Q: The target is the YqaJ viral recombinase domain-containing protein, and the site in question mixes greasy patches with charges of both signs. What chemical problem does that pose for a small helical binder? The two starting sequences are these.
Target: MISDHDRSYYIGASDTQYVVGNWSTYSFERWYLTKVGMDRMSYSNDAMKAGTAYEHRILESLNLDGLEMDRQVIHGRLRVNLDGNTKDTIYEVKTYMFGKRFKPSKAYWEQVQVEMYATGLRKAFIVAYALQEDDYRNFYRKIEADRISFHPIDYDDEFITKMYLPRLELIIRCLDDGRFPREAV
Starting binder: DDYEDLLRALFRFLRSLDNPKNYKKEQREFRKGMDKVEDTEDLKRIVRFLLKIIRSGSKDKIKDLRKFLKELGKDNPKIGKALKEIEKE

The two are predicted to dock like this:
Amino acid sequence: MISDHDRSYYIGASDTQYVVGNWSTYSFERWYLTKVGMDRMSYSNDAMKAGTAYEHRILESLNLDGLEMDRQVIHGRLRVNLDGNTKDTIYEVKTYMFGKRFKPSKAYWEQVQVEMYATGLRKAFIVAYALQEDDYRNFYRKIEADRISFHPIDYDDEFITKMYLPRLELIIRCLDDGRFPREAV
Amino acid sequence: DDYEDLLRALFRFLRSLDNPKNYKKEQREFRKGMDKVEDTEDLKRIVRFLLKIIRSGSKDKIKDLRKFLKELGKDNPKIGKALKEIEKE
């Protein structure tokens, strides 16, 4: 059994697309190897820090009562990091290029499902913000409210209970046993 | 990227331990990739992972993988050194 200090012990909500996807793809193989510690050196990146700060400013601009940011929730082998939440609602921030249509991807939908499952919250939005070219050079620019859109995500209990959890259990057993997953049965 | 190709070869090799139809081919391809590794930290990372699998895997899988890793360490001085260093940890 691997230790809970091991990088491979917890599964994140952002990993859901791999858990429910095709385990025979290169994308899955690469994710799994990363999960078991095959990453190259860790890195520090000013762009990553700026991106996180930009998401915080988007959430703050919503003026939500009781907003909490960066809450981490552990639920069994799940470790979920929420961009923002209130008492009853999850707010997951996504940015996209201005002039393009935002449509929540299947992967974003799946991530939010697991966030709701792990937290026990059953109300969620994807908060989409359109970035212009100048925003990529200056993350301190004022947040423009007319570039924010809310995309509600309804909780899908059948996805969680019939698709996600059975596959999650198989992956966890593989991580614990030092095995590679095979085709889901 | 040569490291990404090596990880893909590693994944195929490890799967071949449980489904031996392609074992010799996948072993050769993984060995080729390991022989090209110049970065000591990349090499140690992979060896450390293989040793973890050996410690927690099945008896049959452990035996075959252990034999391969021992032979690889004898044939490649960089890998042999990495094995010794990791076993002291």

A: The binder has to cover oily surface without stranding charges. On the target, Leu33, Val36, Met38 and Phe180 offer greasy contact, while Glu29, Arg30, Arg40, Asp177 and Arg179 call for charged or polar partners. The starting binder uses helices 1 and 3. Its Tyr3, Leu7 and Phe11 lie along helix 1, and its Arg45, Phe49 and Lys52 along helix 3. The structures and binding effects discussed here all come from computed predictions; none is a laboratory measurement.

Q: Take the starting design as the baseline. The first mutant has three edits: phenylalanine 11 to arginine, arginine 45 to glutamine and lysine 52 to arginine. How does it do?

A: Its predicted binding is weaker, so the baseline stays. In the baseline, Phe11 packs against target Glu29, Leu33 and Phe180, Arg45 hydrogen-bonds to the backbone of Asp39, and Lys52 pairs with Asp6. The mutant's interface can't be modelled with confidence, so its new contacts are unknown. Placing a charge where Phe11 met greasy surface may contribute, but the three edits can't be separated.

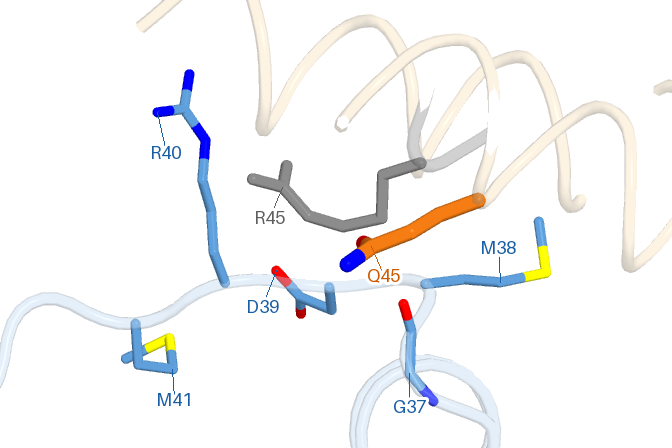
Arginine 45 to glutamine near target Gly37, Met38, Asp39 and Arg40, with the old side chain gray, the new one orange and the target's residues blue. The close-ups each come from a single predicted structure, whose polar contacts are dashed; some don't hold up in repeat predictions, and the text doesn't count them.

Q: On the same baseline, what about tyrosine 3 to aspartate, arginine 8 to methionine and phenylalanine 11 to asparagine, all on helix 1?

A: This mutant is also predicted to impair binding, and none of it is kept. Tyr3 hydrogen-bonds to the backbone of target Met38 and lies against Arg40, Arg8 rests on Tyr26, and Phe11 fills its greasy contact. No reliable placement emerges for the replacements. Asparagine is polar and suits oily neighbors poorly, which is one plausible factor among three edits.

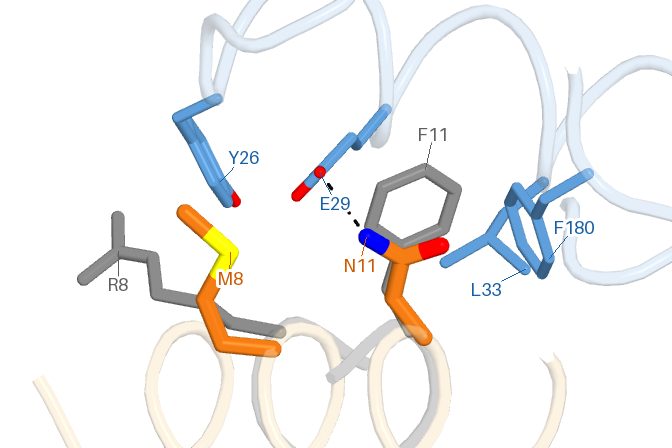
Phenylalanine 11 to asparagine and arginine 8 to methionine, near target Tyr26, Glu29, Leu33 and Phe180.

Q: Now a single edit: phenylalanine 11 to valine.

A: Predicted binding is far stronger, and this mutant becomes the new baseline. Val11 touches the same three target residues as Phe11 did: Glu29, Leu33 and Phe180. The contact list therefore doesn't show where the gain comes from. A likely reading is that the spot wants a greasy side chain, but a smaller one than phenylalanine.

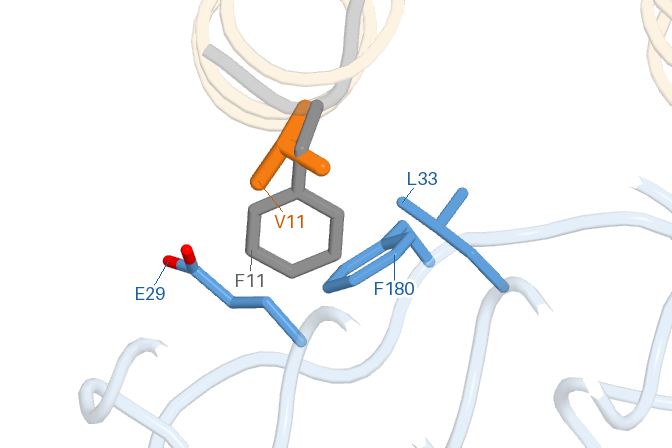
Phenylalanine 11 to valine beside target Glu29, Leu33 and Phe180.

Q: From that baseline, the next mutant combines valine 11 to phenylalanine with lysine 78 to arginine on helix 5.

A: Binding is predicted to be much weaker, so Val11 and Lys78 remain. Lys78 has no steady contact with the target, whereas Val11 sits directly in the interface. The model gives no trustworthy pose for the mutant. The bulk of phenylalanine is the likelier culprit, though the second edit keeps this from being a clean test.

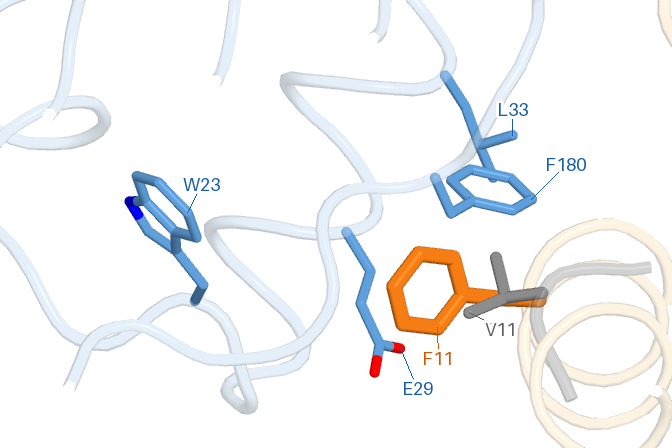
Valine 11 to phenylalanine near target Trp23, Glu29, Leu33 and Phe180.

Q: What happens with leucine 7 to glutamate, valine 11 to lysine and isoleucine 53 to methionine?

A: The mutant is predicted to impair binding severely, and the baseline is unchanged. Leu7 packs on target Leu33 and Met38, Val11 on Glu29, Leu33 and Phe180, and Ile53 on Gly178. What replaces those contacts is unclear. Two charged side chains now face a largely greasy patch, a probable cost, but the share of each edit is unknown.

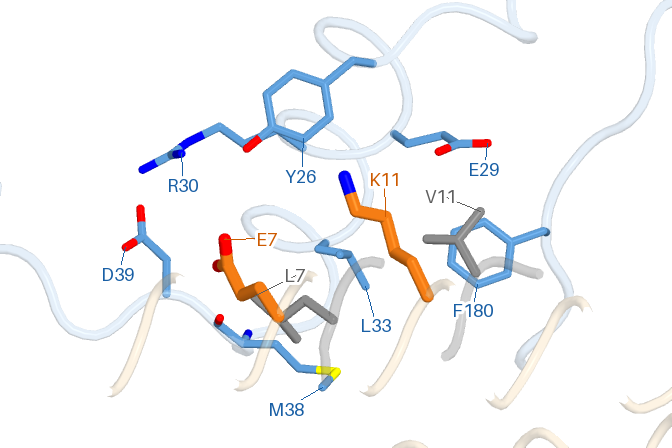
Valine 11 to lysine and leucine 7 to glutamate, near target Glu29, Leu33, Met38 and Phe180.

Q: And glutamate 4 to leucine, leucine 7 to lysine and arginine 15 to histidine together?

A: Far weaker predicted binding again, and all three edits are dropped. Glu4 forms a salt bridge with target Arg30, and Leu7 covers Leu33 and Met38. Arg15 pairs with Glu29, packs on Phe180 and hydrogen-bonds to the backbones of Trp23 and Pro181. The mutant's own interface is too uncertain to read. Leucine can't replace Glu4's charge, which may matter here alongside the other two changes.

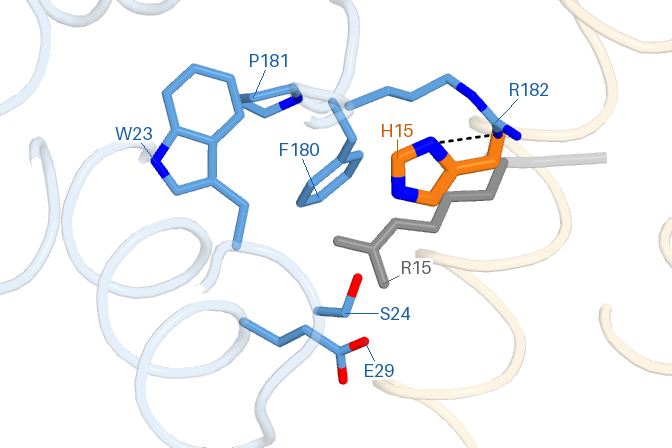
Arginine 15 to histidine near target Trp23, Glu29, Phe180 and Pro181.

Q: Next come tyrosine 3 to leucine, isoleucine 46 to phenylalanine and phenylalanine 49 to serine, the last two on helix 3.

A: This one is predicted to bind much more weakly, so the baseline holds. Tyr3 has its hydrogen bond to the Met38 backbone and its contact with Arg40. Ile46 only grazes Met38, while Phe49 packs on Val36, Met38 and Gly178. The model doesn't commit to a bound arrangement for the mutant. Serine is small and polar, so it probably covers that greasy surface badly, but the result belongs to the trio.

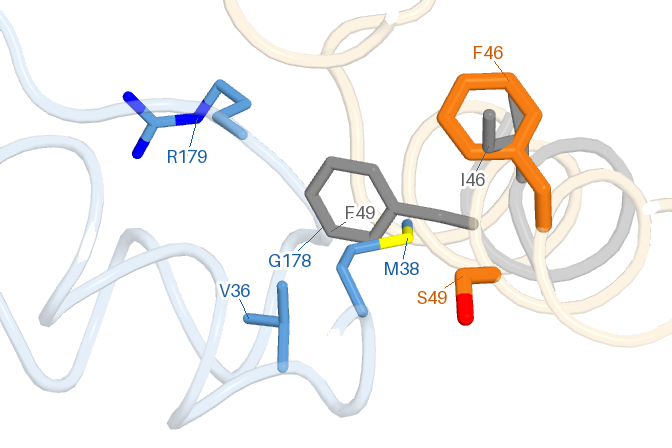
Phenylalanine 49 to serine and isoleucine 46 to phenylalanine, with the mutant laid onto the earlier design's pose, near target Val36, Met38 and Gly178.

Q: Tyrosine 3 to glutamate is the only edit in the following mutant. Does it help to put a negative charge near target Arg40?

A: No: predicted binding falls by a large margin, and Tyr3 stays. Tyrosine offers both a hydrogen bond to the Met38 backbone and an aromatic surface against Arg40. Where Glu3 would settle is left unresolved. Glutamate has no ring, so the lost packing surface is a reasonable suspect.

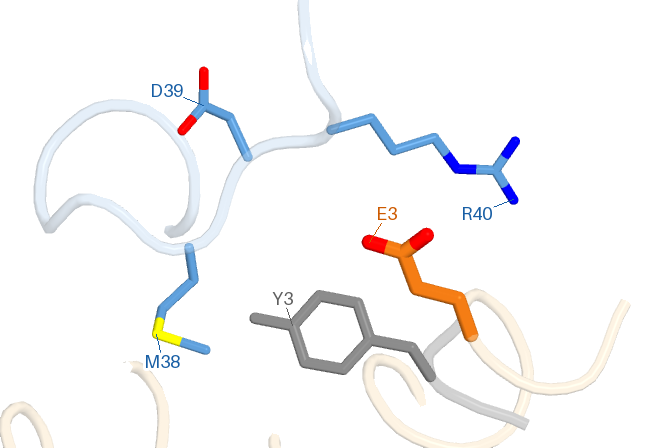
Tyrosine 3 to glutamate near target Met38, Asp39 and Arg40.

Q: Then lysine 52 to isoleucine on helix 3, alone.

A: That edit is predicted to impair binding strongly, and Lys52 is retained. In the current baseline, Lys52 hydrogen-bonds to the backbone of target Leu175 and packs on Gly178. Ile52 keeps only a marginal touch on Gly178, and Leu14 elsewhere loses its packing on Phe180. An isoleucine side chain can't hydrogen-bond, which probably explains part of the drop.

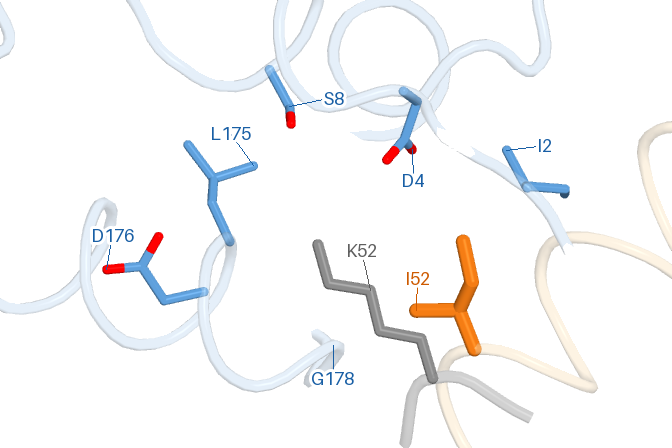
Lysine 52 to isoleucine near target Leu175, Asp176 and Gly178.

Q: How does leucine 10 to methionine on helix 1 fare?

A: Predicted binding is essentially unchanged, and the baseline keeps Leu10. Both side chains make only light contact with target Leu33 and Met38. The model also loses the packing of Leu14 on Phe180 and of Arg15 on Glu29, without a clear penalty. The two residues are similarly greasy, which fits the flat result.

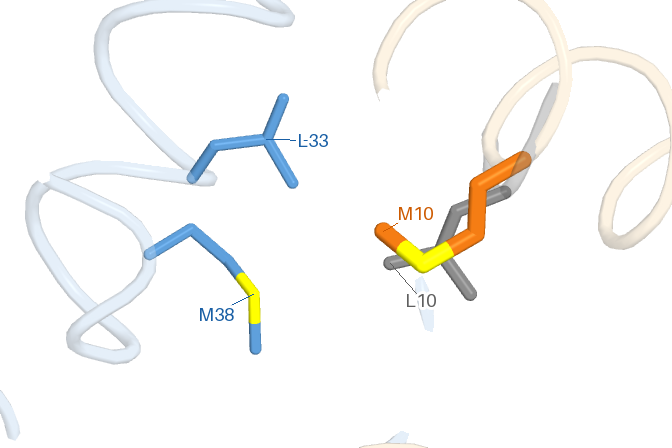
Leucine 10 to methionine near target Leu33 and Met38.

Q: The next mutant carries leucine 14 to methionine, arginine 45 to tyrosine and isoleucine 53 to methionine.

A: It is predicted to bind far more weakly, and nothing carries forward. Locally the contacts look sound. Met14 still packs on Phe180, Tyr45 stays on Met38 and Arg40 while gaining a hydrogen bond to the Gly37 backbone, and Met53 reaches Arg179 as well as Gly178. Elsewhere, Asp1 loses its salt bridge with Arg40, and Tyr3 its hydrogen bond to the Met38 backbone. Those losses may outweigh the gains, but no single edit can be blamed.

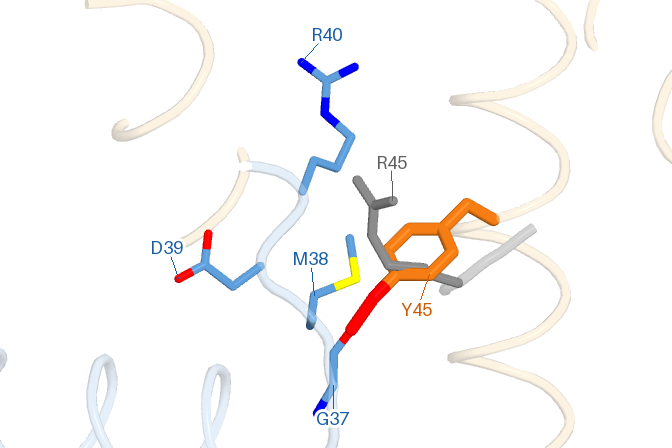
Arginine 45 to tyrosine near target Gly37, Met38, Asp39 and Arg40.

Q: Valine 11 to phenylalanine returns, now with asparagine 22 to histidine and leucine 43 to tyrosine.

A: Predicted binding is again much weaker, so Val11 stays. Positions 22 and 43 have no steady target contact before or after. Phe11 still meets Glu29, Leu33 and Phe180, though Arg15 no longer packs on Glu29. The contacts hardly account for so large a drop. Phenylalanine's extra size remains a plausible cause, not an isolated one.

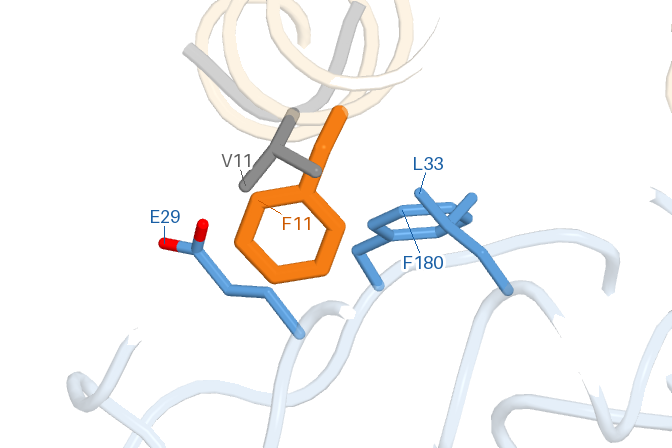
Valine 11 to phenylalanine near target Glu29, Leu33 and Phe180.

Q: What do leucine 14 to valine and lysine 59 to histidine do together?

A: Together they are predicted to improve binding, and this mutant is the new baseline. Val14 keeps the contact with Phe180. Lys59, in a loop, had no steady partner, whereas His59 hydrogen-bonds to the backbones of Asp177 and Gly178 and packs on Arg179. Asp18 also gains a salt bridge with Arg179, while Arg15 loses its contacts with Trp23 and Glu29. The new polar contacts around His59 may help, but the edits aren't separated.

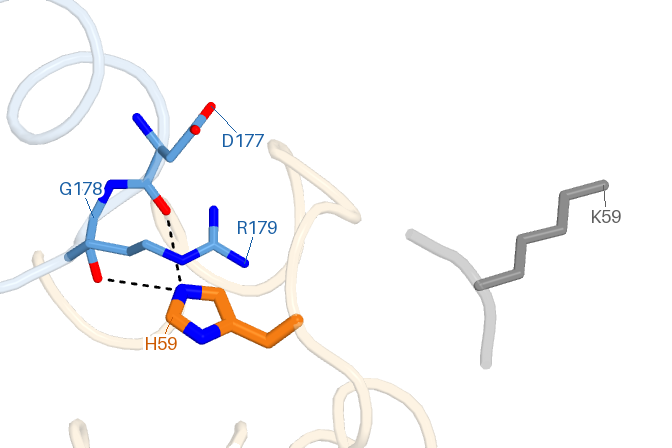
Lysine 59 to histidine, with the old binder laid onto the new pose, near target Asp177, Gly178 and Arg179.

Q: Does tyrosine 3 to glutamate behave differently on this new baseline?

A: It doesn't: predicted binding is far weaker, and Tyr3 is kept. This time the pose is readable. Glu3 packs on Arg40 and forms a salt bridge with it, but the hydrogen bond to the Met38 backbone is gone. Leu7 also loses Met38, and Asp42 loses its own salt bridge with Arg40. The new charge pair apparently doesn't make up for these losses.

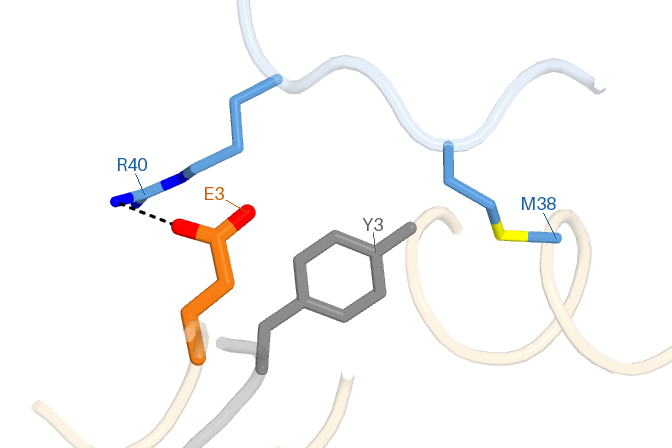
Tyrosine 3 to glutamate near target Met38 and Arg40, on the newer baseline.

Q: Consider isoleucine 53 to valine, serine 56 to alanine and serine 58 to alanine, around the end of helix 3 and the loop after it.

A: Predicted binding is stronger, and the three edits are carried forward. Val53 still packs on Gly178. Ala56 and Ala58 stay against Asp177 but give up the serines' side-chain hydrogen bonds to it, while residue 58's backbone hydrogen bond to Arg179 survives. His59 keeps Gly178 but loses the Asp177 backbone. The contact changes don't explain the gain; perhaps those serine hydrogen bonds were worth little.

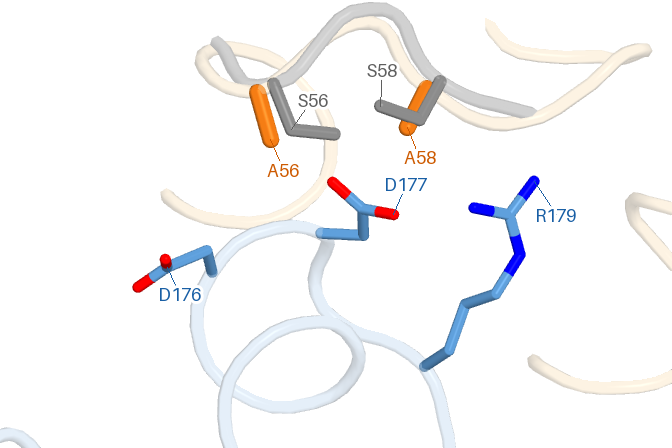
Serine 58 to alanine and serine 56 to alanine, near target Asp176, Asp177 and Arg179.

Q: Which design is the overall best, and how does it compare with the start?

A: It is this last mutant, with Val11, Val14, Val53, Ala56, Ala58 and His59. Its predicted binding is far stronger than the starting design's, and its interface is modelled with confidence.
Final binder: DDYEDLLRALVRFVRSLDNPKNYKKEQREFRKGMDKVEDTEDLKRIVRFLLKVIRAGAHDKIKDLRKFLKELGKDNPKIGKALKEIEKE

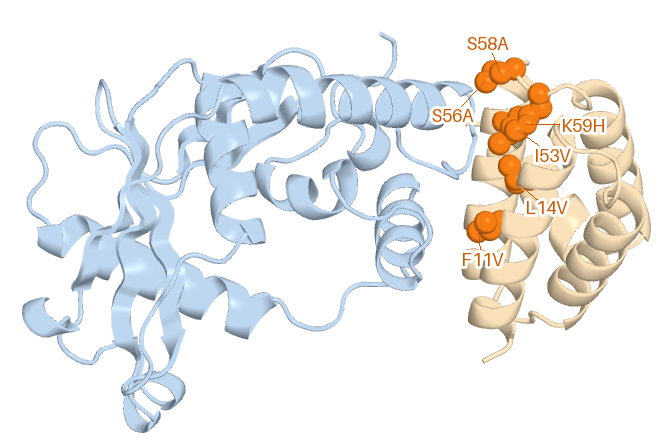
The whole final complex, with the target pale blue, the binder pale orange and the side chains that differ from the start shown as orange spheres.

Q: So what does this target want from a binder?

A: The predictions favor a compact greasy side chain at position 11, against Leu33 and Phe180. Valine is the clearest gain; phenylalanine does worse, and the arginine, asparagine and lysine mutants all fail to help, though in combinations. Position 3 favors tyrosine, for its hydrogen bond to the Met38 backbone and its contact with Arg40. Glutamate loses badly there twice on its own, even when it pairs with Arg40.

Position 52 favors lysine over isoleucine, so a polar group that can hydrogen-bond seems useful there. Greasy residues at 7 and 49 suit the surface around Met38, and Glu4 and Arg15 offer matching charges, but those positions are tested only in groups. Position 10 tolerates leucine or methionine.

Near Asp177 to Arg179, histidine at 59 and small side chains at 53, 56 and 58 accompany predicted gains, with credit shared among the edits. The main things to avoid are charge on the greasy patch, extra bulk at 11, and trading away Tyr3 for a salt bridge.